Greasy Helices, Charged Rim: Binding a DUF559 Domain Protein

The target is a DUF559 domain-containing protein from Alphaproteobacteria, and the site poses a mixed chemical problem. Much of it is greasy helix surface: Pro20, Ala23, Ala24, Trp26 and Leu27 on one stretch, Ala96, Val97 and Leu100 on another. Around these sit positive charges, Arg28, Arg30, Arg41 and Arg101, while Gly65 and Ser66 offer a small polar loop. A binder has to cover the grease without leaving the charges unanswered.

Target sequence: MRAPVLTQKRARSLRRAMTPPEAALWLRLRARKPGRSTFRRQHAVGPYILDFYCAALRLAVEIDGSTHLSEDAAAHDARRTAWLNAQGIEVIRIPAVDVLRDADTAAEYIWQVAAARLASRAQIP

The starting binder is a 66-residue miniprotein made mostly of helices. Its first helix lays Phe8, Val11 and Phe14 on the greasy surface and places Glu4 and Glu15 beside target Arg41 and Arg28. The later segments reach Arg101, the Ser66 loop and Pro20.

Starting binder: DDEEDERFALVARFEKALKKYKKKKKKKGGSSPADAFFDAVVSDSSPDAFARLTWAEFREFLDDLD

Folding the sequences together gives this model.
């Protein structure tokens, strides 16, 4: 078992403090309600750290700040998404401005995707 | 964590102020830094800076509302 202070500090450093849009969305995603899966923030998977991740549904949520990326940034994002999809992870991308404008609506969209993914992963006789 | 709690409180302040701004956005023609920030959020003409928005910038913006 790792030393609590060092492990917590290292994990906190690696997770990086949330930005304001991330904090707004996290307030909604962290809420525990019956029938909803849980999200973790700043979850590491392979070479990437995901803004939010639901392991039960293999569903990632990323807050995007740009709709006009450089060619290098766009290529990196595409490679990141392709790698995640190859792992069976679905990625939702939400513009940061949309979260700041209406975090409740952003969260409801995420939960609608989660419900659909739960239905598609259910085993049906 | 006191720092994280303060940040959540700042988000709550922002959301309340934005809701109020949306209801009275036609009353002010001037452009304070706070008004410009709200206009960018409401109009969806925001630059990439929203994803890179720092807490220092966010707090300055909220303090300027007074």
């Amino acid at each position: 078992m790792r030393a609590p202070v060092l492990t917590q500090k290292r994990a906190r450093s690696l997770r990086r403090a949330m930005t304001p849009p991330e904090a707004a969305l996290w307030l909604r995603l962290r809420a525990r309600k019956p029938g909803r899966s849980t999200f973790r923030r700043q979850h590491a998977v392979g070479p990437y750290i995901l803004d939010f991740y639901c392991a039960a549904l293999r569903l990632a949520v990323e807050i995007d700040g740009s709709t006009h990326l450089s060619e290098d940034a766009a290529a990196h994002d595409a490679r990141r998404t392709a790698w995640l999809n190859a792992q069976g992870i679905e990625v939702i991308r939400i513009p940061a401005v949309d979260v700041l404008r209406d975090a409740d609506t952003a969260a409801e969209y995420i939960w609608q995707v989660a419900a659909a993914r739960l239905a598609s992963r259910a085993q049906i006789p | 964590d006191d720092e994280e709690d303060e940040r959540f409180a700042l988000v709550a302040r922002f959301e309340k102020a934005l809701k109020k701004y949306k209801k009275k956005k036609k009353k002010k023609g001037g452009s304070s830094p706070a008004d410009a920030f709200f206009d960018a959020v409401v109009s969806d003409s925001s630059p990439d800076a929203f994803a890179r928005l720092t807490w220092a910038e966010f707090r300055e913006f909220l303090d300027d509302l007074d």

Structures and outcomes here are all computed: each round reports a predicted change in binding, and nothing was measured. Every round substitutes residues in the current lead, the best design so far.

1. The substitutions are Leu10 to Ala, Gly29 to Pro and Asp44 to Gly. Binder Leu10 and Gly29 touch nothing steadily on the target. Asp44, in a loop, forms a salt bridge with target Arg101 but also sits near target Asp98, a like charge. Here is the call for the trio: predicted binding is up, and all three carry forward. Gly44 is merely near Val97 and Arg101, and binder Ser46 loses its contact with Val97. Relief from the repulsion at Asp98 may outweigh the lost salt bridge, though the three changes can't be separated.

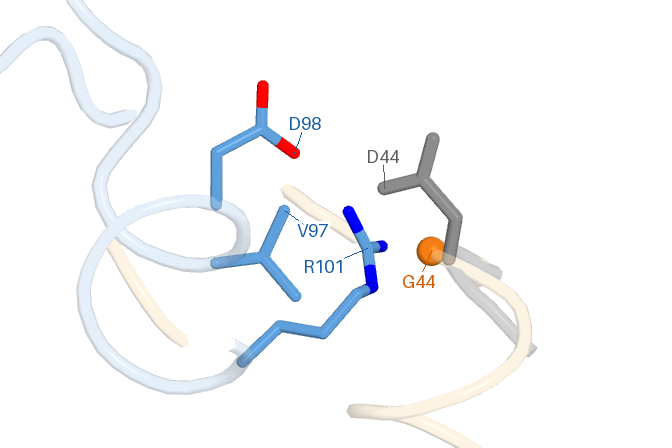
Asp44 to Gly on the binder, with target residues Val97, Asp98 and Arg101; the old side chain is gray, the new one orange and the target blue. The close-ups each come from a single predicted structure, whose polar contacts are dashed; the text follows the consensus of the predictions, so the two can differ.

2. Next come Phe8 to Ile, Val41 to Trp and Ala51 to Met. Phe8, on the first helix, covers target Met18, Ala23, Trp26 and Leu27. Val41 touches Leu100 and Arg101, with a backbone hydrogen bond to Arg101, and Ala51 rests against Gly65. The predicted outcome for engagement of the target is a large loss, so the lead stands. Trp41 keeps its contacts and adds Val97, and Met51 shifts from Gly65 to Val97, but Ile8 reaches only Leu27. The smaller, ringless side chain probably covers too little of the greasy patch.

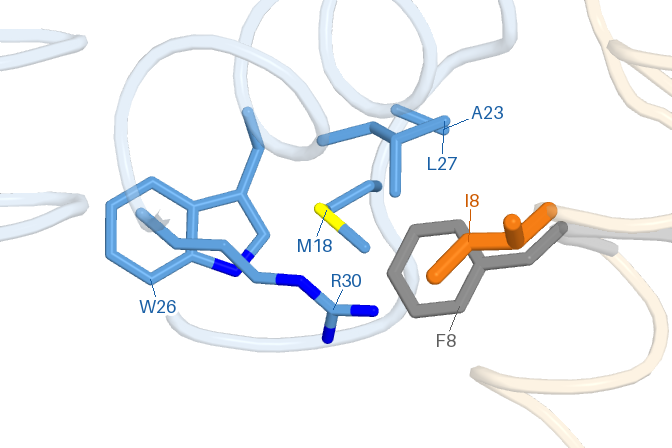
Phe8 to Ile on the binder, near target residues Met18, Ala23, Trp26, Leu27 and Arg30.

3. This round combines Glu4 to Met, Phe8 to Ile and Glu15 to Met, all on the first helix. Glu4 and Glu15 hold salt bridges with target Arg41 and Arg28, and Phe8 covers the patch around Trp26. The triple variant: a much worse binder, by prediction, and it is set aside. Met4 now touches Met18, Met15 touches Leu100 and Ala103, and Ile8 again keeps only Leu27. Methionine has no charge, so both arginines lose their partners, a likely part of the cost.

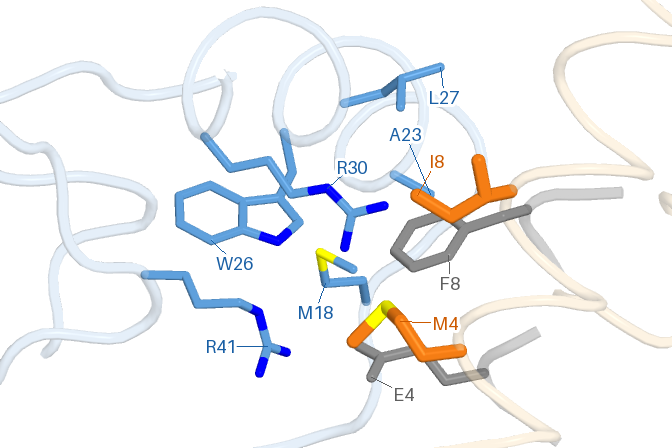
Glu4 to Met and Phe8 to Ile on the binder, with target residues Met18, Ala23, Trp26, Leu27, Arg30 and Arg41.

4. Here Phe14 becomes Ile, Val41 becomes Thr and Phe50 becomes Ile. Phe14 touches target Leu100; Val41 touches Leu100 and Arg101 and bonds to Arg101 through its backbone; Phe50, on the third helix, covers Ala96, Val97 and Leu100. The variant binds the target much worse, probably, and the lead is unchanged. The predicted pose is too uncertain to read new contacts from. All three residues meet around Leu100, so thinner greasy cover there is a reasonable suspicion.

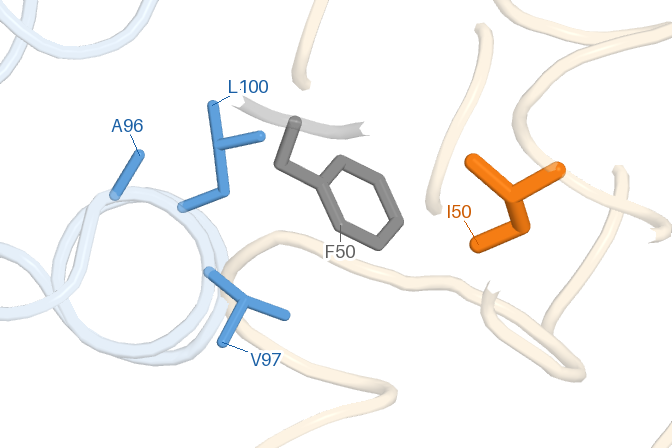
Phe50 to Ile, laid onto the earlier design's pose, with target residues Ala96, Val97 and Leu100.

5. The substitutions are Leu18 to Lys, Phe50 to Ser and Trp55 to Arg. Leu18 lies against target Arg101, and Phe50 covers Ala96, Val97 and Leu100. Trp55 touches Thr19, Pro20 and Ala23, and its side chain hydrogen-bonds to the backbone of Met18. Following these changes, the complex with the target is predicted to be far less stable, and none is kept. The model gives no trustworthy placement for the new side chains. Polar or charged groups replacing three greasy ones probably suit this surface poorly.

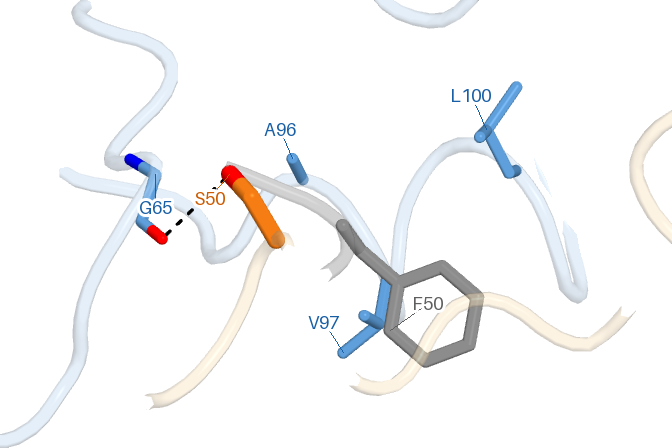
Phe50 to Ser on the binder, near target residues Gly65, Ala96, Val97 and Leu100.

6. Val42 to Asp, Phe50 to Tyr and Trp55 to Phe come together. Val42 makes a backbone hydrogen bond to target Arg101, Phe50 covers Ala96, Val97 and Leu100, and Trp55 works around Met18 and Pro20 as before. The variant's predicted affinity for the target decreased, so the lead remains. Tyr50 keeps its predecessor's contacts. Phe55 touches Met18, Thr19, Pro20 and Ala23 but loses the hydrogen bond, as expected of a ring with no polar group. Asp42 is only near Arg101, and binder Lys22 also loses its hydrogen bond there.

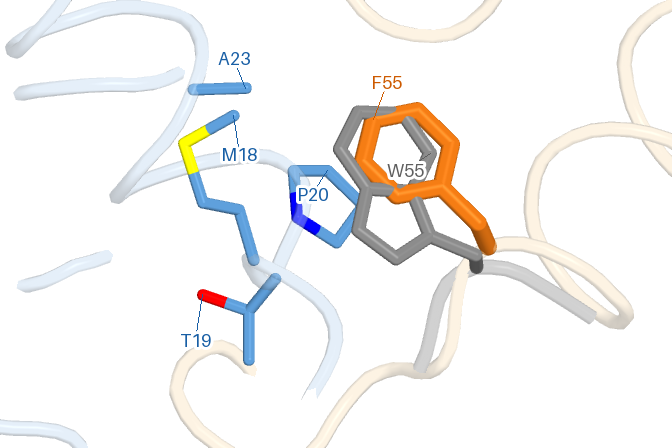
Trp55 to Phe, with the old binder laid onto the new pose, beside target residues Met18, Thr19, Pro20 and Ala23.

7. Now Val42 goes to Ala, Asp48 to Glu and Phe58 to Arg. Val42 bonds to target Arg101 through its backbone, Asp48 hydrogen-bonds to Ser66, and Phe58, on the last helix, rests against Pro20. Here is the call for this set: predicted binding is sharply down, and the lead holds. The pose is not reliable enough to list new contacts. A charged arginine is probably a poor replacement for a greasy ring at Pro20, but the other two changes may share the blame.

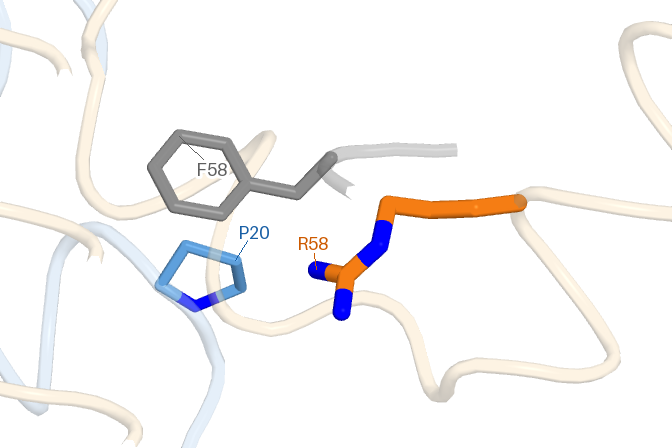
Phe58 to Arg, laid onto the earlier design's pose, with target residue Pro20.

8. The substitutions are Phe38 to Ala, Val42 to Leu and Phe50 to Ile. Phe38 has no steady target contact, Val42 has its backbone bond to Arg101, and Phe50 covers Ala96, Val97 and Leu100. The predicted outcome for engagement of the target is an improvement, and all three join the lead. Oddly, the contacts thin out: Ile50 keeps Ala96 and Val97 but not Leu100, Leu42 is only near Arg101, and Leu18 and Lys22 let go of Arg101. The contacts do not explain the gain.

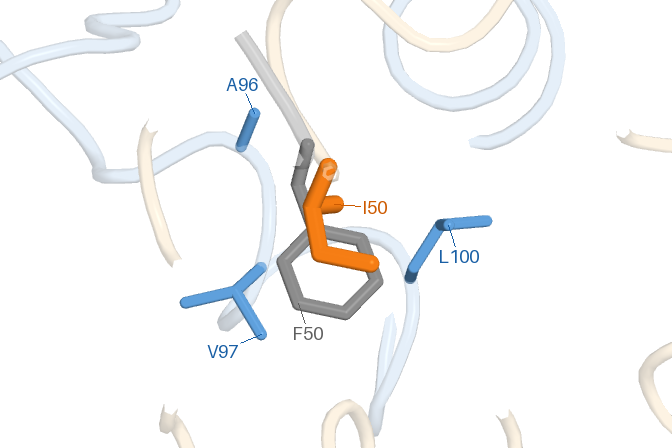
Phe50 to Ile on the binder, with target residues Ala96, Val97 and Leu100.

9. Asp48 to Glu, Ile50 to Ala and Phe58 to Val follow. Asp48 hydrogen-bonds to target Ser66 and lies against it, Ile50 touches Ala96 and Val97, and Phe58 touches Pro20. The triple variant: a much worse binder, by prediction, and it is dropped. Ala50 and Val58 keep their predecessors' contacts, and Val11 gains Pro20 and Ala23. But Glu48 is only near Gly65 and Ser66, while Phe14 loses Leu100 and Val41 loses Arg101. Smaller side chains at 50 and 58 probably bury less greasy surface.

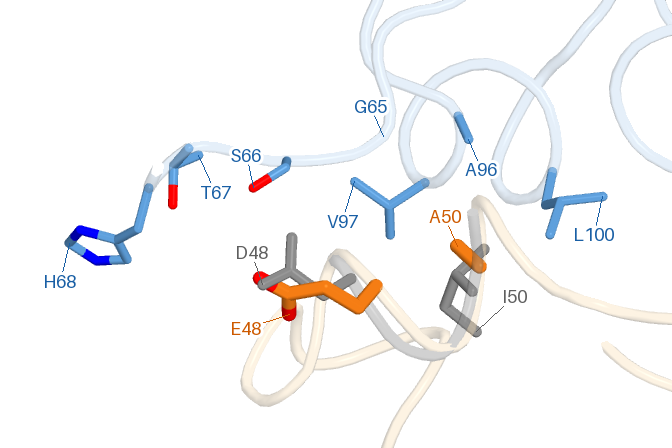
Ile50 to Ala and Asp48 to Glu on the binder, near target residues Gly65, Ser66, Ala96, Val97 and Leu100.

10. This set is Phe8 to Ile, Glu15 to Gly and Pro47 to Leu. Phe8 covers target Met18, Ala23, Trp26 and Leu27, Glu15 holds its salt bridge with Arg28, and Pro47 is only close to Gly65. The variant binds the target much worse, probably, and the lead is kept. Leu47 gains Val97 and Arg101, but Ile8 touches just Leu27 and Arg30, and Asp48 loses Ser66. Gly15 has no side chain to answer Arg28, which likely contributes.

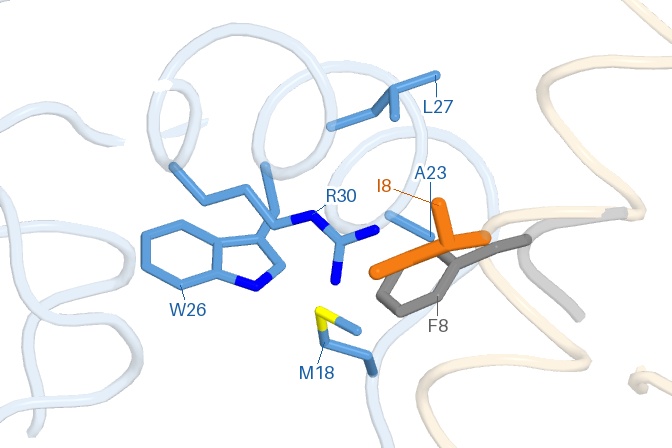
Phe8 to Ile on the binder, with target residues Met18, Ala23, Trp26, Leu27 and Arg30.

11. Ala12 to Leu, Ala34 to Gly and Ser46 to Gln are next. None of the three original residues has a steady contact with the target. Following these changes, the complex with the target is predicted to be more stable, and all three carry forward. Leu12, on the first helix, now touches target Leu27, and Leu42 regains a backbone hydrogen bond to Arg101. Gly34 and Gln46 still touch nothing steadily. Extra greasy contact at Leu27 is a plausible source of the gain, though not an isolated one.

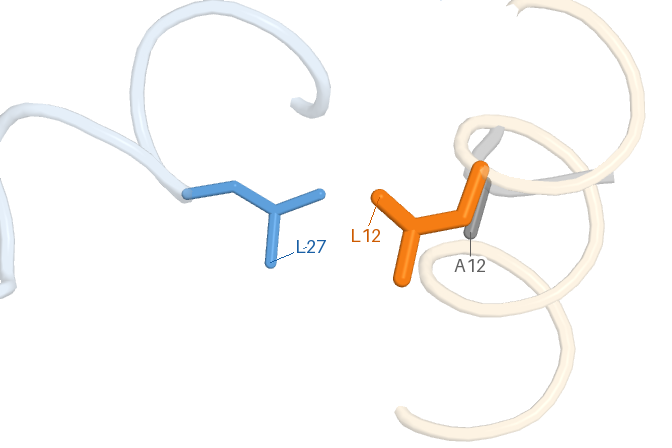
Ala12 to Leu on the binder, facing target residue Leu27.

12. The substitutions are Val11 to Leu, Phe37 to Leu and Ala40 to Ser. Val11 touches target Ala24 and Leu27, while Phe37 and Ala40 are only near Leu100 and Val97. The variant's predicted affinity for the target decreased, and the lead stands. Leu11 swaps Leu27 for Pro20 and Ala23, and its neighbor Phe8 loses Met18 and Trp26. The larger side chain may be crowding Phe8 out of place.

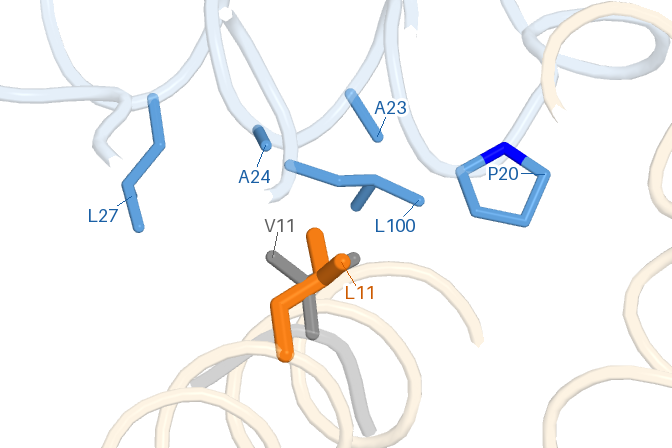
Val11 to Leu on the binder, near target residues Pro20, Ala23, Ala24, Leu27 and Leu100.

13. Val11 to Met, Asp48 to Ser and Ala51 to Tyr arrive together. Val11 touches target Ala24 and Leu27. Asp48 hydrogen-bonds to both the side chain and the backbone of Ser66, and Ala51 rests on Gly65. Here is the call for the trio: predicted binding is down, and nothing is kept. Met11 moves to Pro20, Ala23 and Ala24, and Tyr51 touches Gly65 and Ser66, but Ser48 has no steady contact. The shorter, uncharged serine probably cannot replace aspartate at this loop.

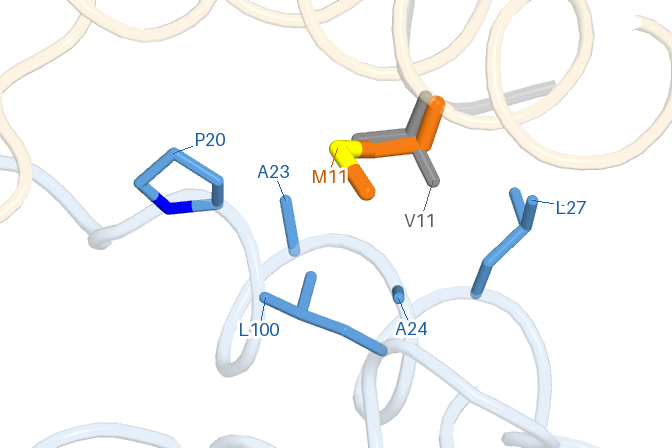
Val11 to Met on the binder, with target residues Pro20, Ala23, Ala24, Leu27 and Leu100.

14. This round has Val11 to Phe, Glu15 to Met and Val41 to Ala. Val11 touches target Ala24 and Leu27, Glu15 pairs with Arg28, and Val41 touches Leu100 and Arg101, with its backbone bond to the latter. The predicted outcome for engagement of the target is a large loss, and the lead is unchanged. No dependable pose emerges, so the new contacts stay unknown. Losing the negative charge opposite Arg28 is one likely cost among three changes.

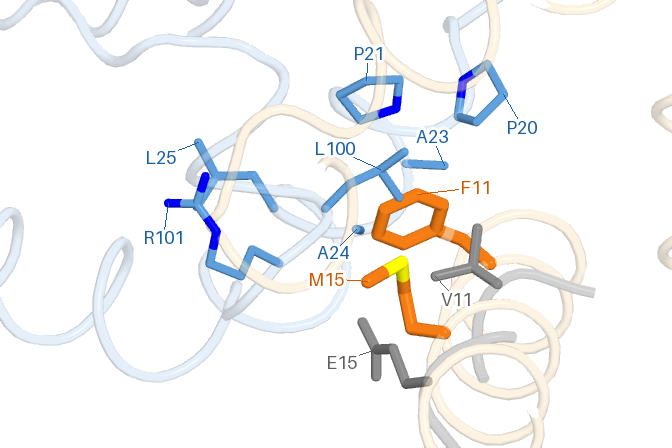
Val11 to Phe and Glu15 to Met, laid onto the earlier design's pose, near target residues Pro20, Ala23, Ala24, Leu100 and Arg101.

15. Ile50 becomes Glu, Leu53 becomes Val and Phe58 becomes Pro. Ile50 touches target Ala96 and Val97, while Leu53 and Phe58 both rest on Pro20. The triple variant: a much worse binder, by prediction, and it is discarded. The modelled pose is too doubtful to assign contacts. A charged glutamate against Ala96 and Val97 is probably unfavorable, since neither side chain can pair with it.

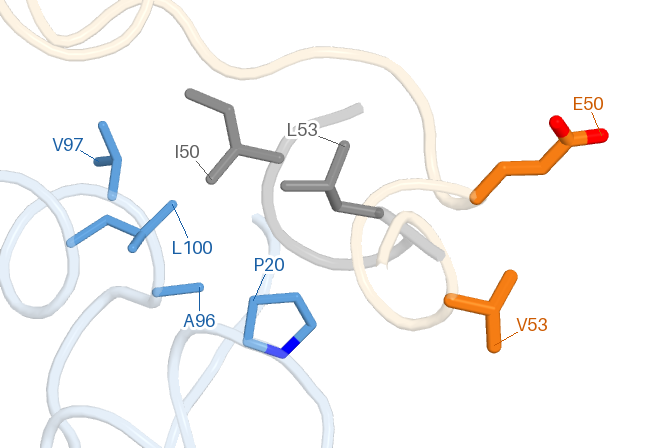
Ile50 to Glu and Leu53 to Val, laid onto the earlier design's pose, with target residues Pro20, Ala96, Val97 and Leu100.

16. The set is Leu18 to Glu, Gly44 to His and Asp48 to Asn. Leu18 is loosely near target Leu100 and Arg101, Gly44 is near Val97 and Arg101, and Asp48 holds Ser66 by its side chain and backbone. The variant binds the target much worse, probably, so the lead holds. The new contacts cannot be read with any confidence. Asparagine is close to aspartate in size but uncharged, so the charge may matter at Ser66; the other two changes cloud that reading.

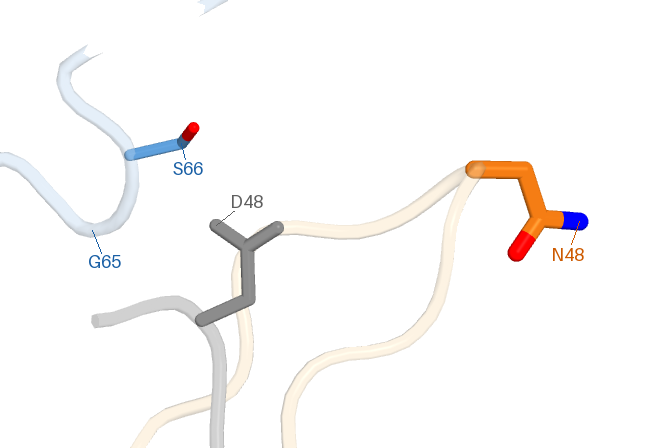
Asp48 to Asn, laid onto the earlier design's pose, with target residues Gly65 and Ser66.

17. Val41 to Met, Asp48 to Leu and Phe58 to Val are combined. Val41 touches target Leu100 and Arg101 and bonds to Arg101 through its backbone, Asp48 holds Ser66, and Phe58 rests on Pro20. Following these changes, the complex with the target is predicted to be far less stable, and none is adopted. Met41 keeps the backbone bond and touches Val97 and Leu100, and Val58 still meets Pro20. Leu48 touches nothing steadily; a greasy side chain cannot hydrogen-bond to Ser66, a likely part of the loss.

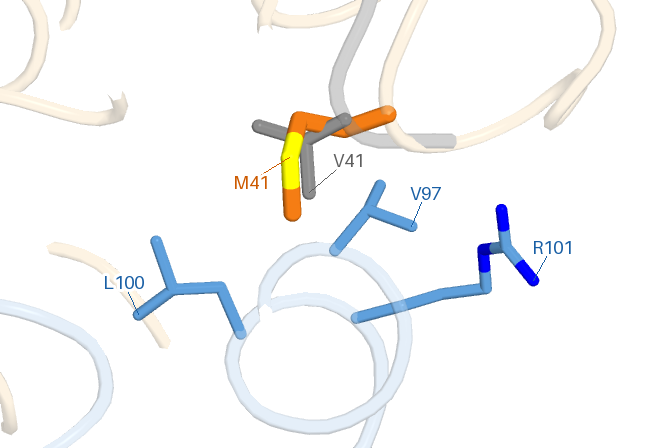
Val41 to Met on the binder, near target residues Val97, Leu100 and Arg101.

The best design overall is the lead set in round 11, with the substitutions from rounds 1, 8 and 11. It is predicted to bind far better than the starting binder.

Final binder: DDEEDERFAAVLRFEKALKKYKKKKKKKPGSSPGDAFADAVLSGSQPDAIARLTWAEFREFLDDLD

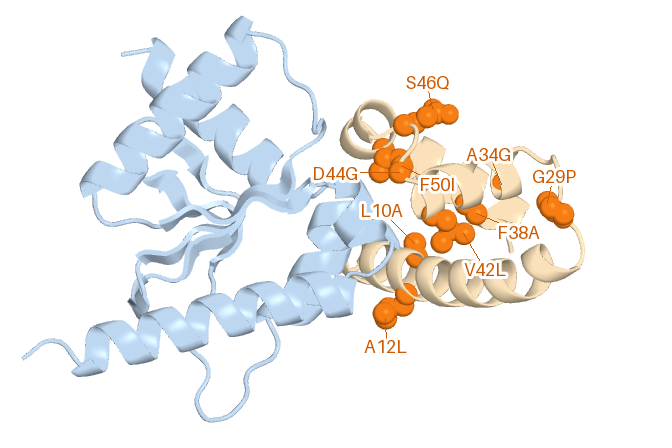
The whole final complex, with the target pale blue, the binder pale orange, and the side chains that differ from the start shown as orange spheres.

What does this target want from a binder? The predictions favor a greasy first helix: Phe8 over Met18, Ala23, Trp26 and Leu27, a compact Val11 beside Ala24, Leu12 on Leu27, and Phe14 on Leu100. Every set with Ile8 fell far behind, and every set enlarging Val11 lost ground, though always with other changes alongside.

They also favor acids where the target offers partners: Glu4 for Arg41, Glu15 for Arg28, and Asp48 for Ser66. No set replacing any of these did better, even when Asp48 became the closely related Glu or Asn. An acid is not welcome everywhere, however: the lead has Gly44, not Asp44, near Asp98.

Elsewhere, the predictions favor Val41 at Leu100 and Arg101, a medium-sized greasy residue such as Ile50 against Ala96 and Val97, and Leu53, Trp55 and Phe58 around Pro20. Ile50 appeared in both a losing and a winning set, a reminder that its companions matter. The things to avoid are charges on the greasy patches, shrunken side chains at Phe8 and Phe58, and uncharged stand-ins for the paired acids. Because substitutions always came in threes, these are leanings rather than isolated effects, and only an experiment could show whether the design binds.